Interviewer: The surface this nanobody covers is a patch of helices and an adjoining loop on a YdhG-like domain-containing protein from Actinomycetes.

The target sequence is: MTTDWRAARADEVRTLILQADPDITEEIKWRKPSNPDGVPTFSLDGLVCTLETYKDKIKVTFAQGASLPDPGQVLNASLTAGTRRAVDLKENDQLDADAFVELIRAAVAFSRK

The starting nanobody is: EVQLVESGGGLVQPGGSLTLSCAASGFIYSLDVMAWYRQAPGKKRELVAGILGQIVIKYMDSVKGRFTISRDNAKNSVYLQMNSLRAEDTAVYYCARDSKSYSFGENYDHWGQGTLVTVSS

Structure prediction before any mutation:
């Protein structure tokens, strides 16, 4: 079996999240038999975002995404949720590195409140 | 040892297009950052476009919407499609690789020799 494209995309996004702020830490949460790899969870003084793998996409979720400035319009999913917003990336979607880093930094600033 | 060889430069009229290619010899990890830089005479070298992996992309503001970076890991190659070229795009264009920091910084560990792009008025 060739490399799963979702794993490759998750690695690219994970790398970018960790570079947005050197103090961001990663924990793998919710390991279980149905998902033995768990869910990467990124924190700095509080939750910043999670990175989940689905059958047809990867999803970066910001629990308070509705409160984040997003001038680059990176948030494209969970738009009808109360506070949660997400970035969904399908196989051929592209991600603007600067816009995403700005969103991550906004989430860091929010979590420090 | 990694070597980077750029090609595709040349003389083009304003408004024209060119495609630059960067062929890598040696091993390139799929998560390495590959980038195009340019340097005009008397100016500092500046990032034009960068790509981390396959989909994480950065452009300098003045080329956004006109240039497209892409990467073909099977061919060990990176491309820069340059459209709507302007006189200020005249420069030597360099391909660069960062295997250590995985960031769009300026600490690249491999550089090509460059390919000249001239946009004549």
């Amino acid at each position: 079996m060739t490399t799963d494209w979702r794993a490759a995309r998750a690695d690219e996004v994970r790398t970018l999240i960790l570079q947005a702020d050197p103090d961001i830490t990663e924990e793998i949460k919710w390991r279980k038999p149905s998902n033995p790899d768990g869910v990467p969870t990124f924190s700095l003084d509080g939750l910043v975002c999670t990175l989940e793998t689905y059958k047809d996409k990867i999803k970066v979720t910001f629990a308070q995404g509705a409160s984040l400035p997003d001038p680059g319009q990176v948030l494209n999913a969970s738009l009808t949720a109360g506070t949660r917003r997400a970035v969904d990336l399908k196989e051929n979607d592209q991600l603007d590195a600067d816009a995403f880093v700005e969103l991550i930094r906004a989430a860091v600033a929010f979590s420090r409140k | 040892e990694v070597q980077l060889v750029e090609s595709g430069g040349g003389l083009v009229q304003p408004g024209g297009s060119l495609t630059l290619s960067c062929a890598a010899s040696g091993f390139i990890y799929s998560l390495d950052v590959m980038a195009w830089y340019r340097q005009a005479p008397g100016k500092k070298r500046e990032l034009v476009a960068g790509i981390l992996g396959q989909i994480v992309i950065k452009y300098m503001d003045s080329v956004k919407g006109r240039f497209t970076i892409s990467r073909d890991n099977a061919k060990n190659s990176v491309y820069l499609q340059m459209n709507s070229l302007r006189a200020e795009d005249t420069a030597v264009y360099y391909c660069a690789r960062d295997s250590k920091s995985y960031s769009f910084g300026e600490n690249y560990d491999h550089w090509g020799q460059g390919t000249l792009v001239t946009v004549s008025s």

How do they meet?

Designer: The binder's CDR2 loop pairs backbone to backbone with target L95 and A97, while CDR1 and CDR3 reach the helix carrying target E12 and Q19. Numbering is sequential along each chain, not by an antibody scheme. All structures and outcomes here are computed predictions, not measurements. Each variant is compared with the reference, the best design so far.

Interviewer: Would Y102→T, in CDR3, hurt the binder's grip?

Designer: Yes, it is predicted to weaken binding. The tyrosine rests against target T15 and has a backbone hydrogen bond with Q19. With threonine the binder cannot be placed reliably, so any role for the lost ring is an inference.

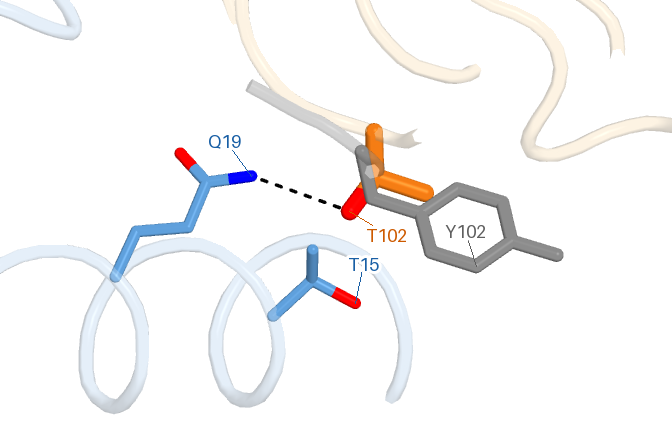
Y102→T beside target T15 and Q19, with the old side chain gray, the new one orange and target residues blue. These views use one predicted model apiece and draw its polar contacts as dashes; the text goes by what most predictions agree on, which may be fewer bonds.

Interviewer: In what direction, if any, would Q54→R in CDR2 move binding?

Designer: Downward, in the prediction. The glutamine has a backbone hydrogen bond with target E12. The arginine variant finds no dependable position, so contacts cannot explain the loss.

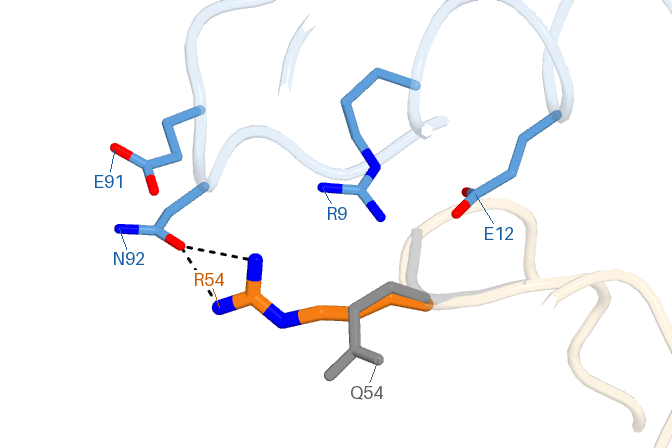
Q54→R near target R9, E12, E91 and N92.

Interviewer: Does its neighbour, I55→M, do anything at all?

Designer: Yes, it strengthens predicted binding and becomes the reference. Methionine keeps the backbone bonds to target E12 and L95 and the contact with R9, but trades D93 for L89 and Q94. Its longer, flexible chain probably reaches surface that isoleucine cannot.

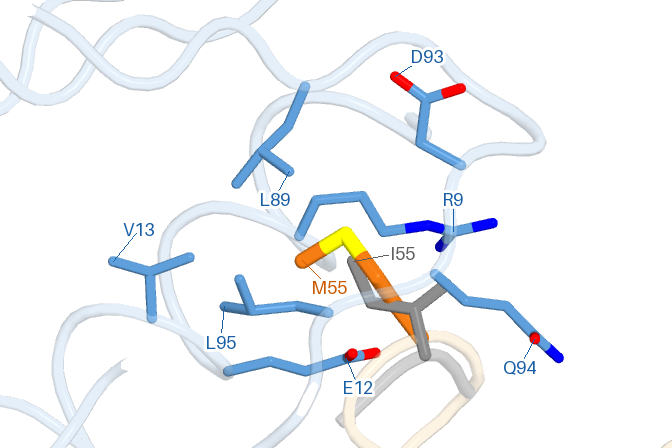
I55→M among target R9, L89, D93, Q94 and L95.

Interviewer: Would Q54→G loosen the hold?

Designer: Yes, the predicted loss is large. In this reference the glutamine leans on target R9 as well as bonding to E12. With glycine the binding arrangement is uncertain, perhaps because the loop becomes too flexible.

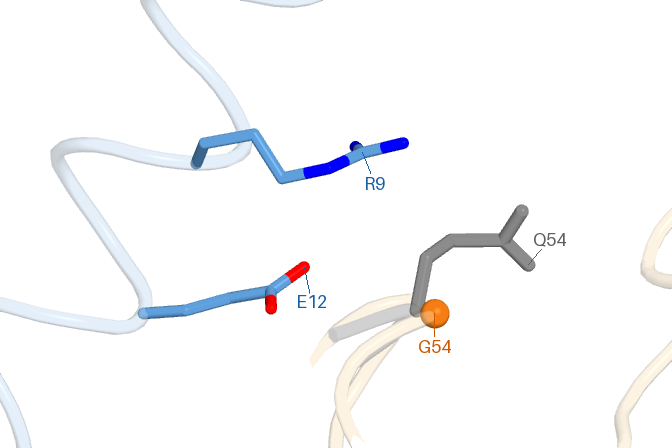
Q54→G laid onto the earlier design's pose, with target R9 and E12.

Interviewer: Which way, if any, does V56→I in CDR2 take binding?

Designer: Upward, as modelled, so it joins M55 in the reference. Both side chains nestle against target E12, L16, L95 and A97. The extra carbon may fill this largely hydrophobic site more fully, though it finds no new partner.

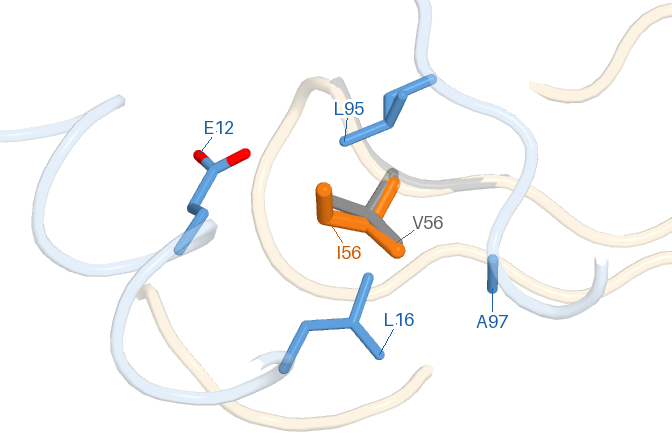
V56→I with target E12, L16, L95 and A97.

Interviewer: Does S103→I in CDR3 have any effect?

Designer: Yes, predicted binding improves, and it is carried forward. Serine only grazes target Q19, whereas isoleucine has a backbone hydrogen bond with it and lies against A97. Binder F104 gains target L16 and V101, while binder Y102 gives up T15 and its backbone bond to Q19 to rest against Q19 instead. The loop seems to settle onto more hydrophobic surface.

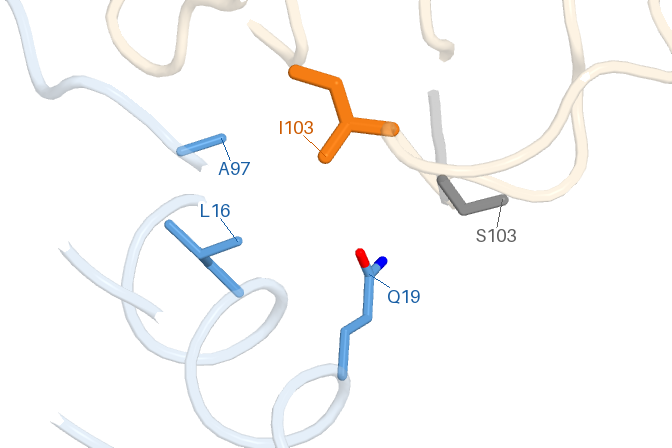
S103→I with target L16, Q19 and A97.

Interviewer: Would L52→I in CDR2 hurt?

Designer: Yes, predicted binding is much weaker. Leucine presses against target E12, which isoleucine hardly reaches. Binder I103 loses its bond to Q19 and its A97 contact, and new contacts elsewhere do not compensate. Branching next to the backbone may fit poorly here.

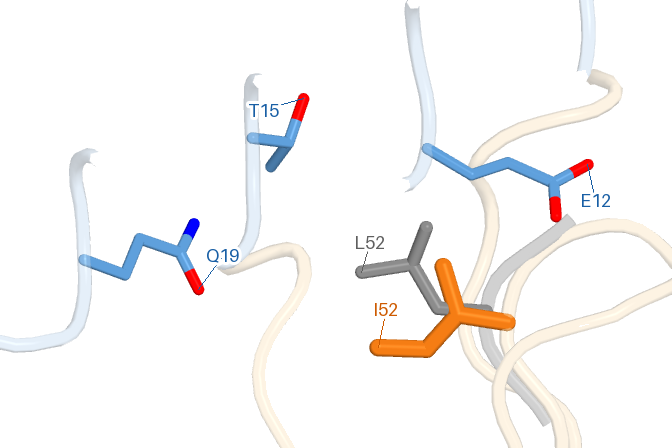
L52→I with target E12, T15 and Q19.

Interviewer: Where, if anywhere, would L52→K move binding?

Designer: Sharply downward, by prediction. Lysine forms no salt bridge with target E12 and merely brushes it, T15 and Q19. Binder L31 also loses target D11, and I103 its bond to Q19. An opposite charge seems a poor substitute for leucine's fit.

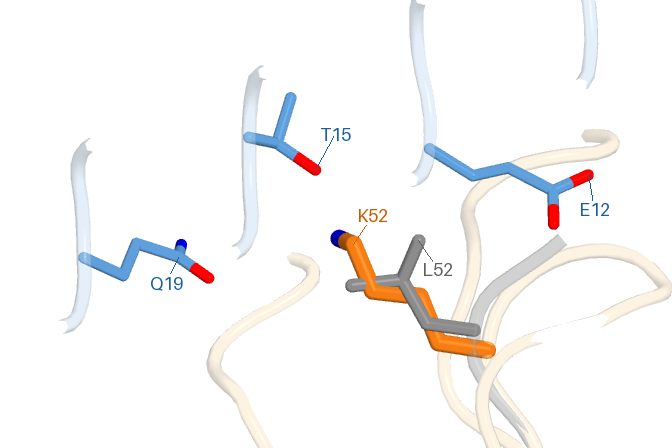
L52→K with target E12, T15 and Q19.

Interviewer: Does I56→N change anything?

Designer: Yes, it greatly weakens predicted binding, and no trustworthy placement emerges. Isoleucine sits against target L16, L95 and A97, where a polar amide would probably shed water without finding good hydrogen bond partners.

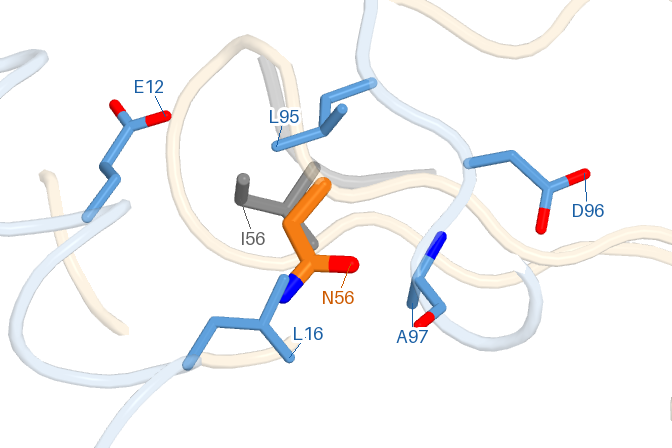
I56→N laid onto the earlier design's pose, with target E12, L16, L95 and A97.

Interviewer: Would L52→Y cost the binder its grip?

Designer: It is expected to weaken it considerably. Tyrosine keeps the contact with target E12 and adds packing and a hydrogen bond at T15. But binder L31 loses D11 and E12, and binder I103 loses A97. The larger ring seems to gain contacts at its neighbours' expense.

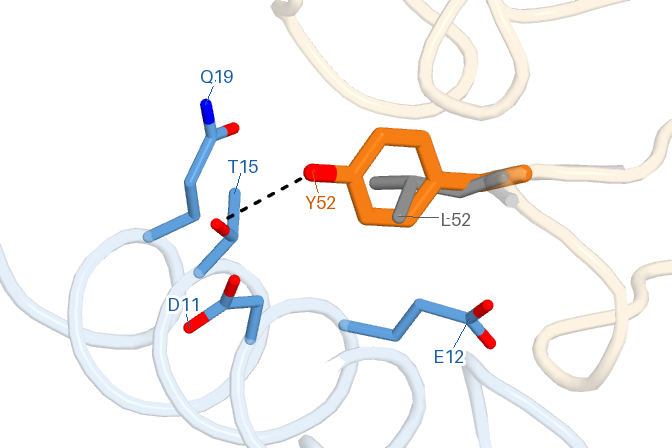
L52→Y with target D11, E12, T15 and Q19.

Interviewer: On the present reference, in what direction would Q54→R move binding?

Designer: Neither way: predicted binding stays about level, and the reference keeps glutamine. Arginine retains the backbone bond to target E12 and adds a hydrogen bond to N92, but lies against positively charged R9. These effects may cancel. The same replacement fares worse in the starting design, so its surroundings appear to matter.

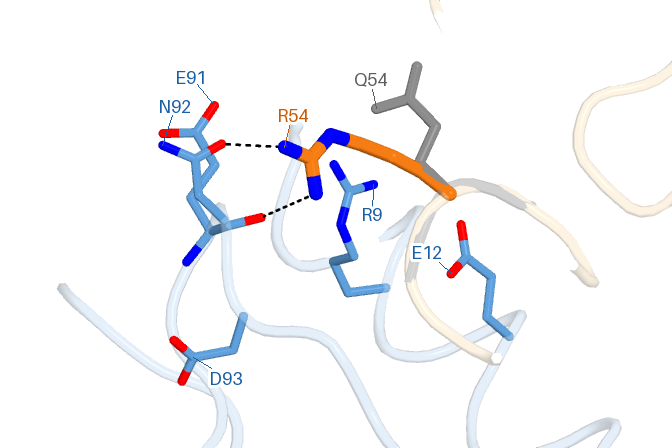
Q54→R with target R9, E12, E91, N92 and D93.

Interviewer: Does F104→I in CDR3 do anything to binding?

Designer: Yes, it weakens it in the prediction. The ring spans target L16, Q19, A97, D98 and V101, whereas isoleucine just skims A97. Binder S101 and Y102 also lose contacts with Q19, suggesting that the ring helps seat the loop.

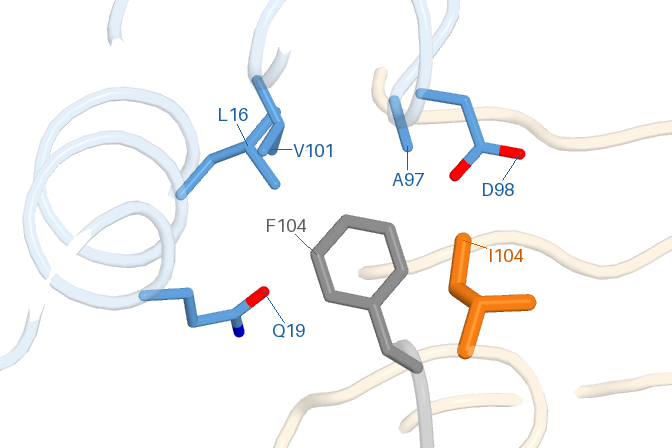
F104→I with target L16, Q19, A97, D98 and V101.

Interviewer: Would Y102→L hurt the grip?

Designer: No, predicted binding holds steady, and the reference is unchanged. Leucine lies against target Q19 as tyrosine does, so that contact apparently needs neither ring nor hydroxyl.

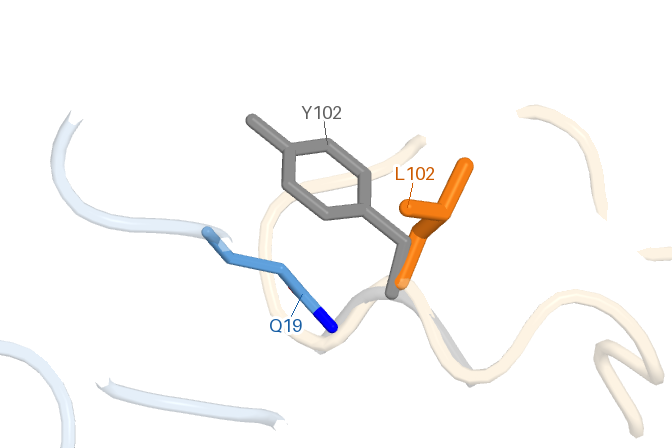
Y102→L beside target Q19.

Interviewer: Which way would going back with I56→V move things?

Designer: Predicted binding stays put, and I56 remains. Valine keeps target E12, L16 and A97 but loses L95, while binder I57 picks up L95 and D96. That compensation may be why isoleucine's earlier advantage does not show here.

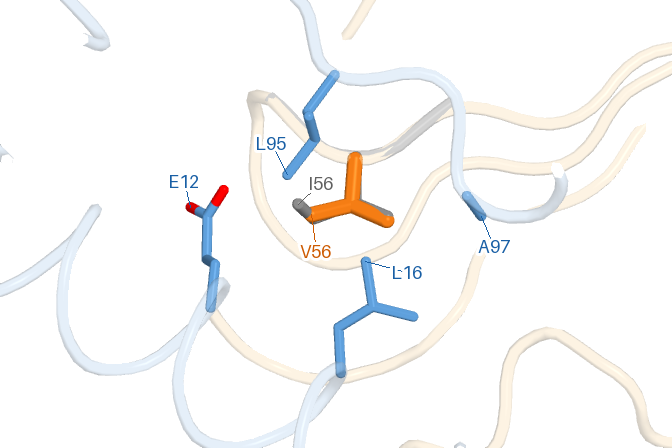
I56→V with target E12, L16, L95 and A97.

Interviewer: Does Y102→H make any difference?

Designer: Not really, it is neutral as modelled, so tyrosine stays. Histidine has only a glancing contact with target Q19, and binder I103 loses A97. The contacts do not explain why those losses are tolerated.

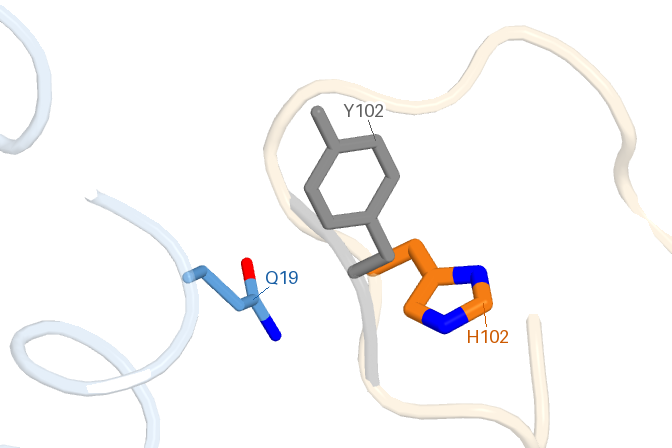
Y102→H beside target Q19.

Interviewer: Would G53→S in CDR2 weaken the hold?

Designer: Yes, severely, according to the prediction. Glycine scarcely meets target E12, and the serine variant has no reliable docking position. The turn may need a backbone shape that glycine adopts easily, or lack room for a side chain.

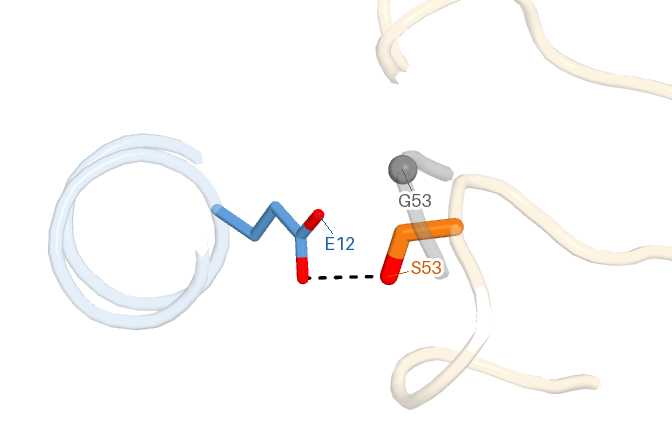
G53→S beside target E12.

Interviewer: In what direction, if any, does Q54→G move binding from this reference?

Designer: Steeply downward, as computed. The backbone bond to target E12 survives, but binder L52 loses its contact with that residue. So small a change hardly explains the drop, though a looser loop would fit both glycine results.

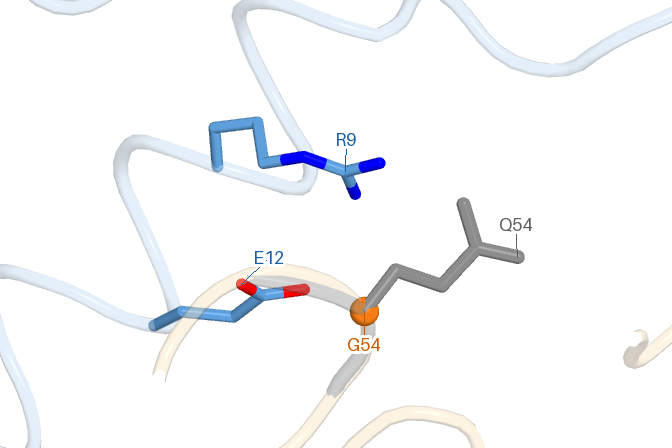
Q54→G with target R9 and E12.

Interviewer: Does L31→N in CDR1 do anything at all?

Designer: Yes, predicted binding is far weaker. Leucine lies across target D11 and E12, while asparagine makes little contact with either, and binder L52 shifts from E12 to T15. Leucine probably covers the carbon portions of these acidic side chains better than an amide can.

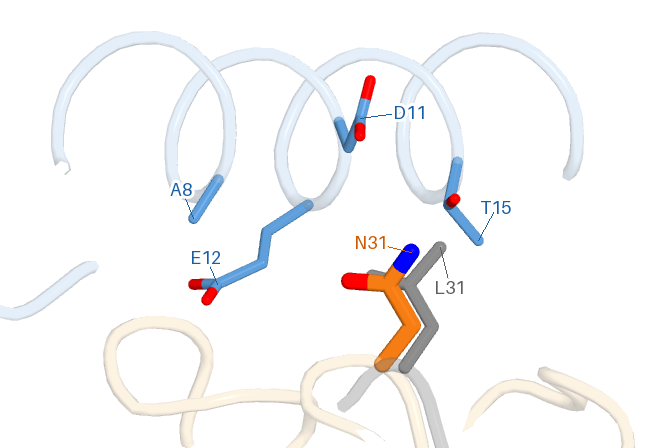
L31→N with target A8, D11, E12 and T15.

Interviewer: Which design comes out best overall?

Designer: The one carrying I55→M + V56→I + S103→I. It is predicted to bind far better than the start, with a confidently modelled interface.

Its sequence is: EVQLVESGGGLVQPGGSLTLSCAASGFIYSLDVMAWYRQAPGKKRELVAGILGQMIIKYMDSVKGRFTISRDNAKNSVYLQMNSLRAEDTAVYYCARDSKSYIFGENYDHWGQGTLVTVSS

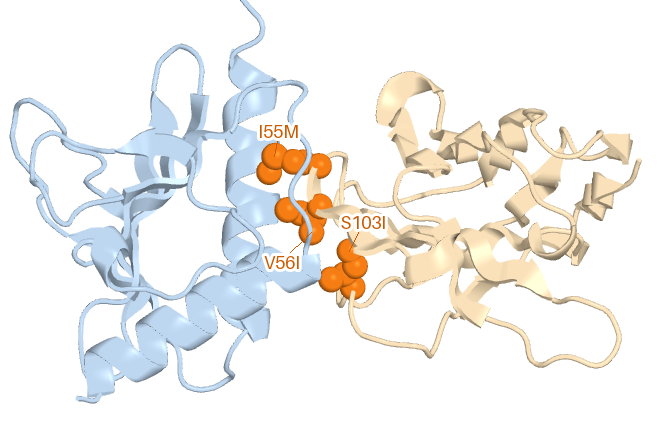
The whole final complex, with the target pale blue, the binder pale orange and the side chains that differ from the start as orange spheres.

Interviewer: What does this target want from a binder?

Designer: The predictions favor well-fitted hydrophobic side chains around a set of backbone hydrogen bonds. Binder M55 and I57 pair with the target backbone at L95 and A97, and binder K58 forms a salt bridge with D98. On the binder, they favor methionine at 55, isoleucine at 56 (or valine, once I103 is present), isoleucine at 103, and phenylalanine at 104 to cover target L16, A97 and V101. Even beside acidic target D11 and E12, they favor leucine at binder 31 and 52.

There is some latitude in the final design, where position 102 accepts leucine or histidine and 54 accepts arginine. The predictions argue against asparagine at 31 or 56, a different shape or charge at 52, trading the ring at 104 for isoleucine, and either replacing the glycine at 53 with serine or introducing a glycine at 54.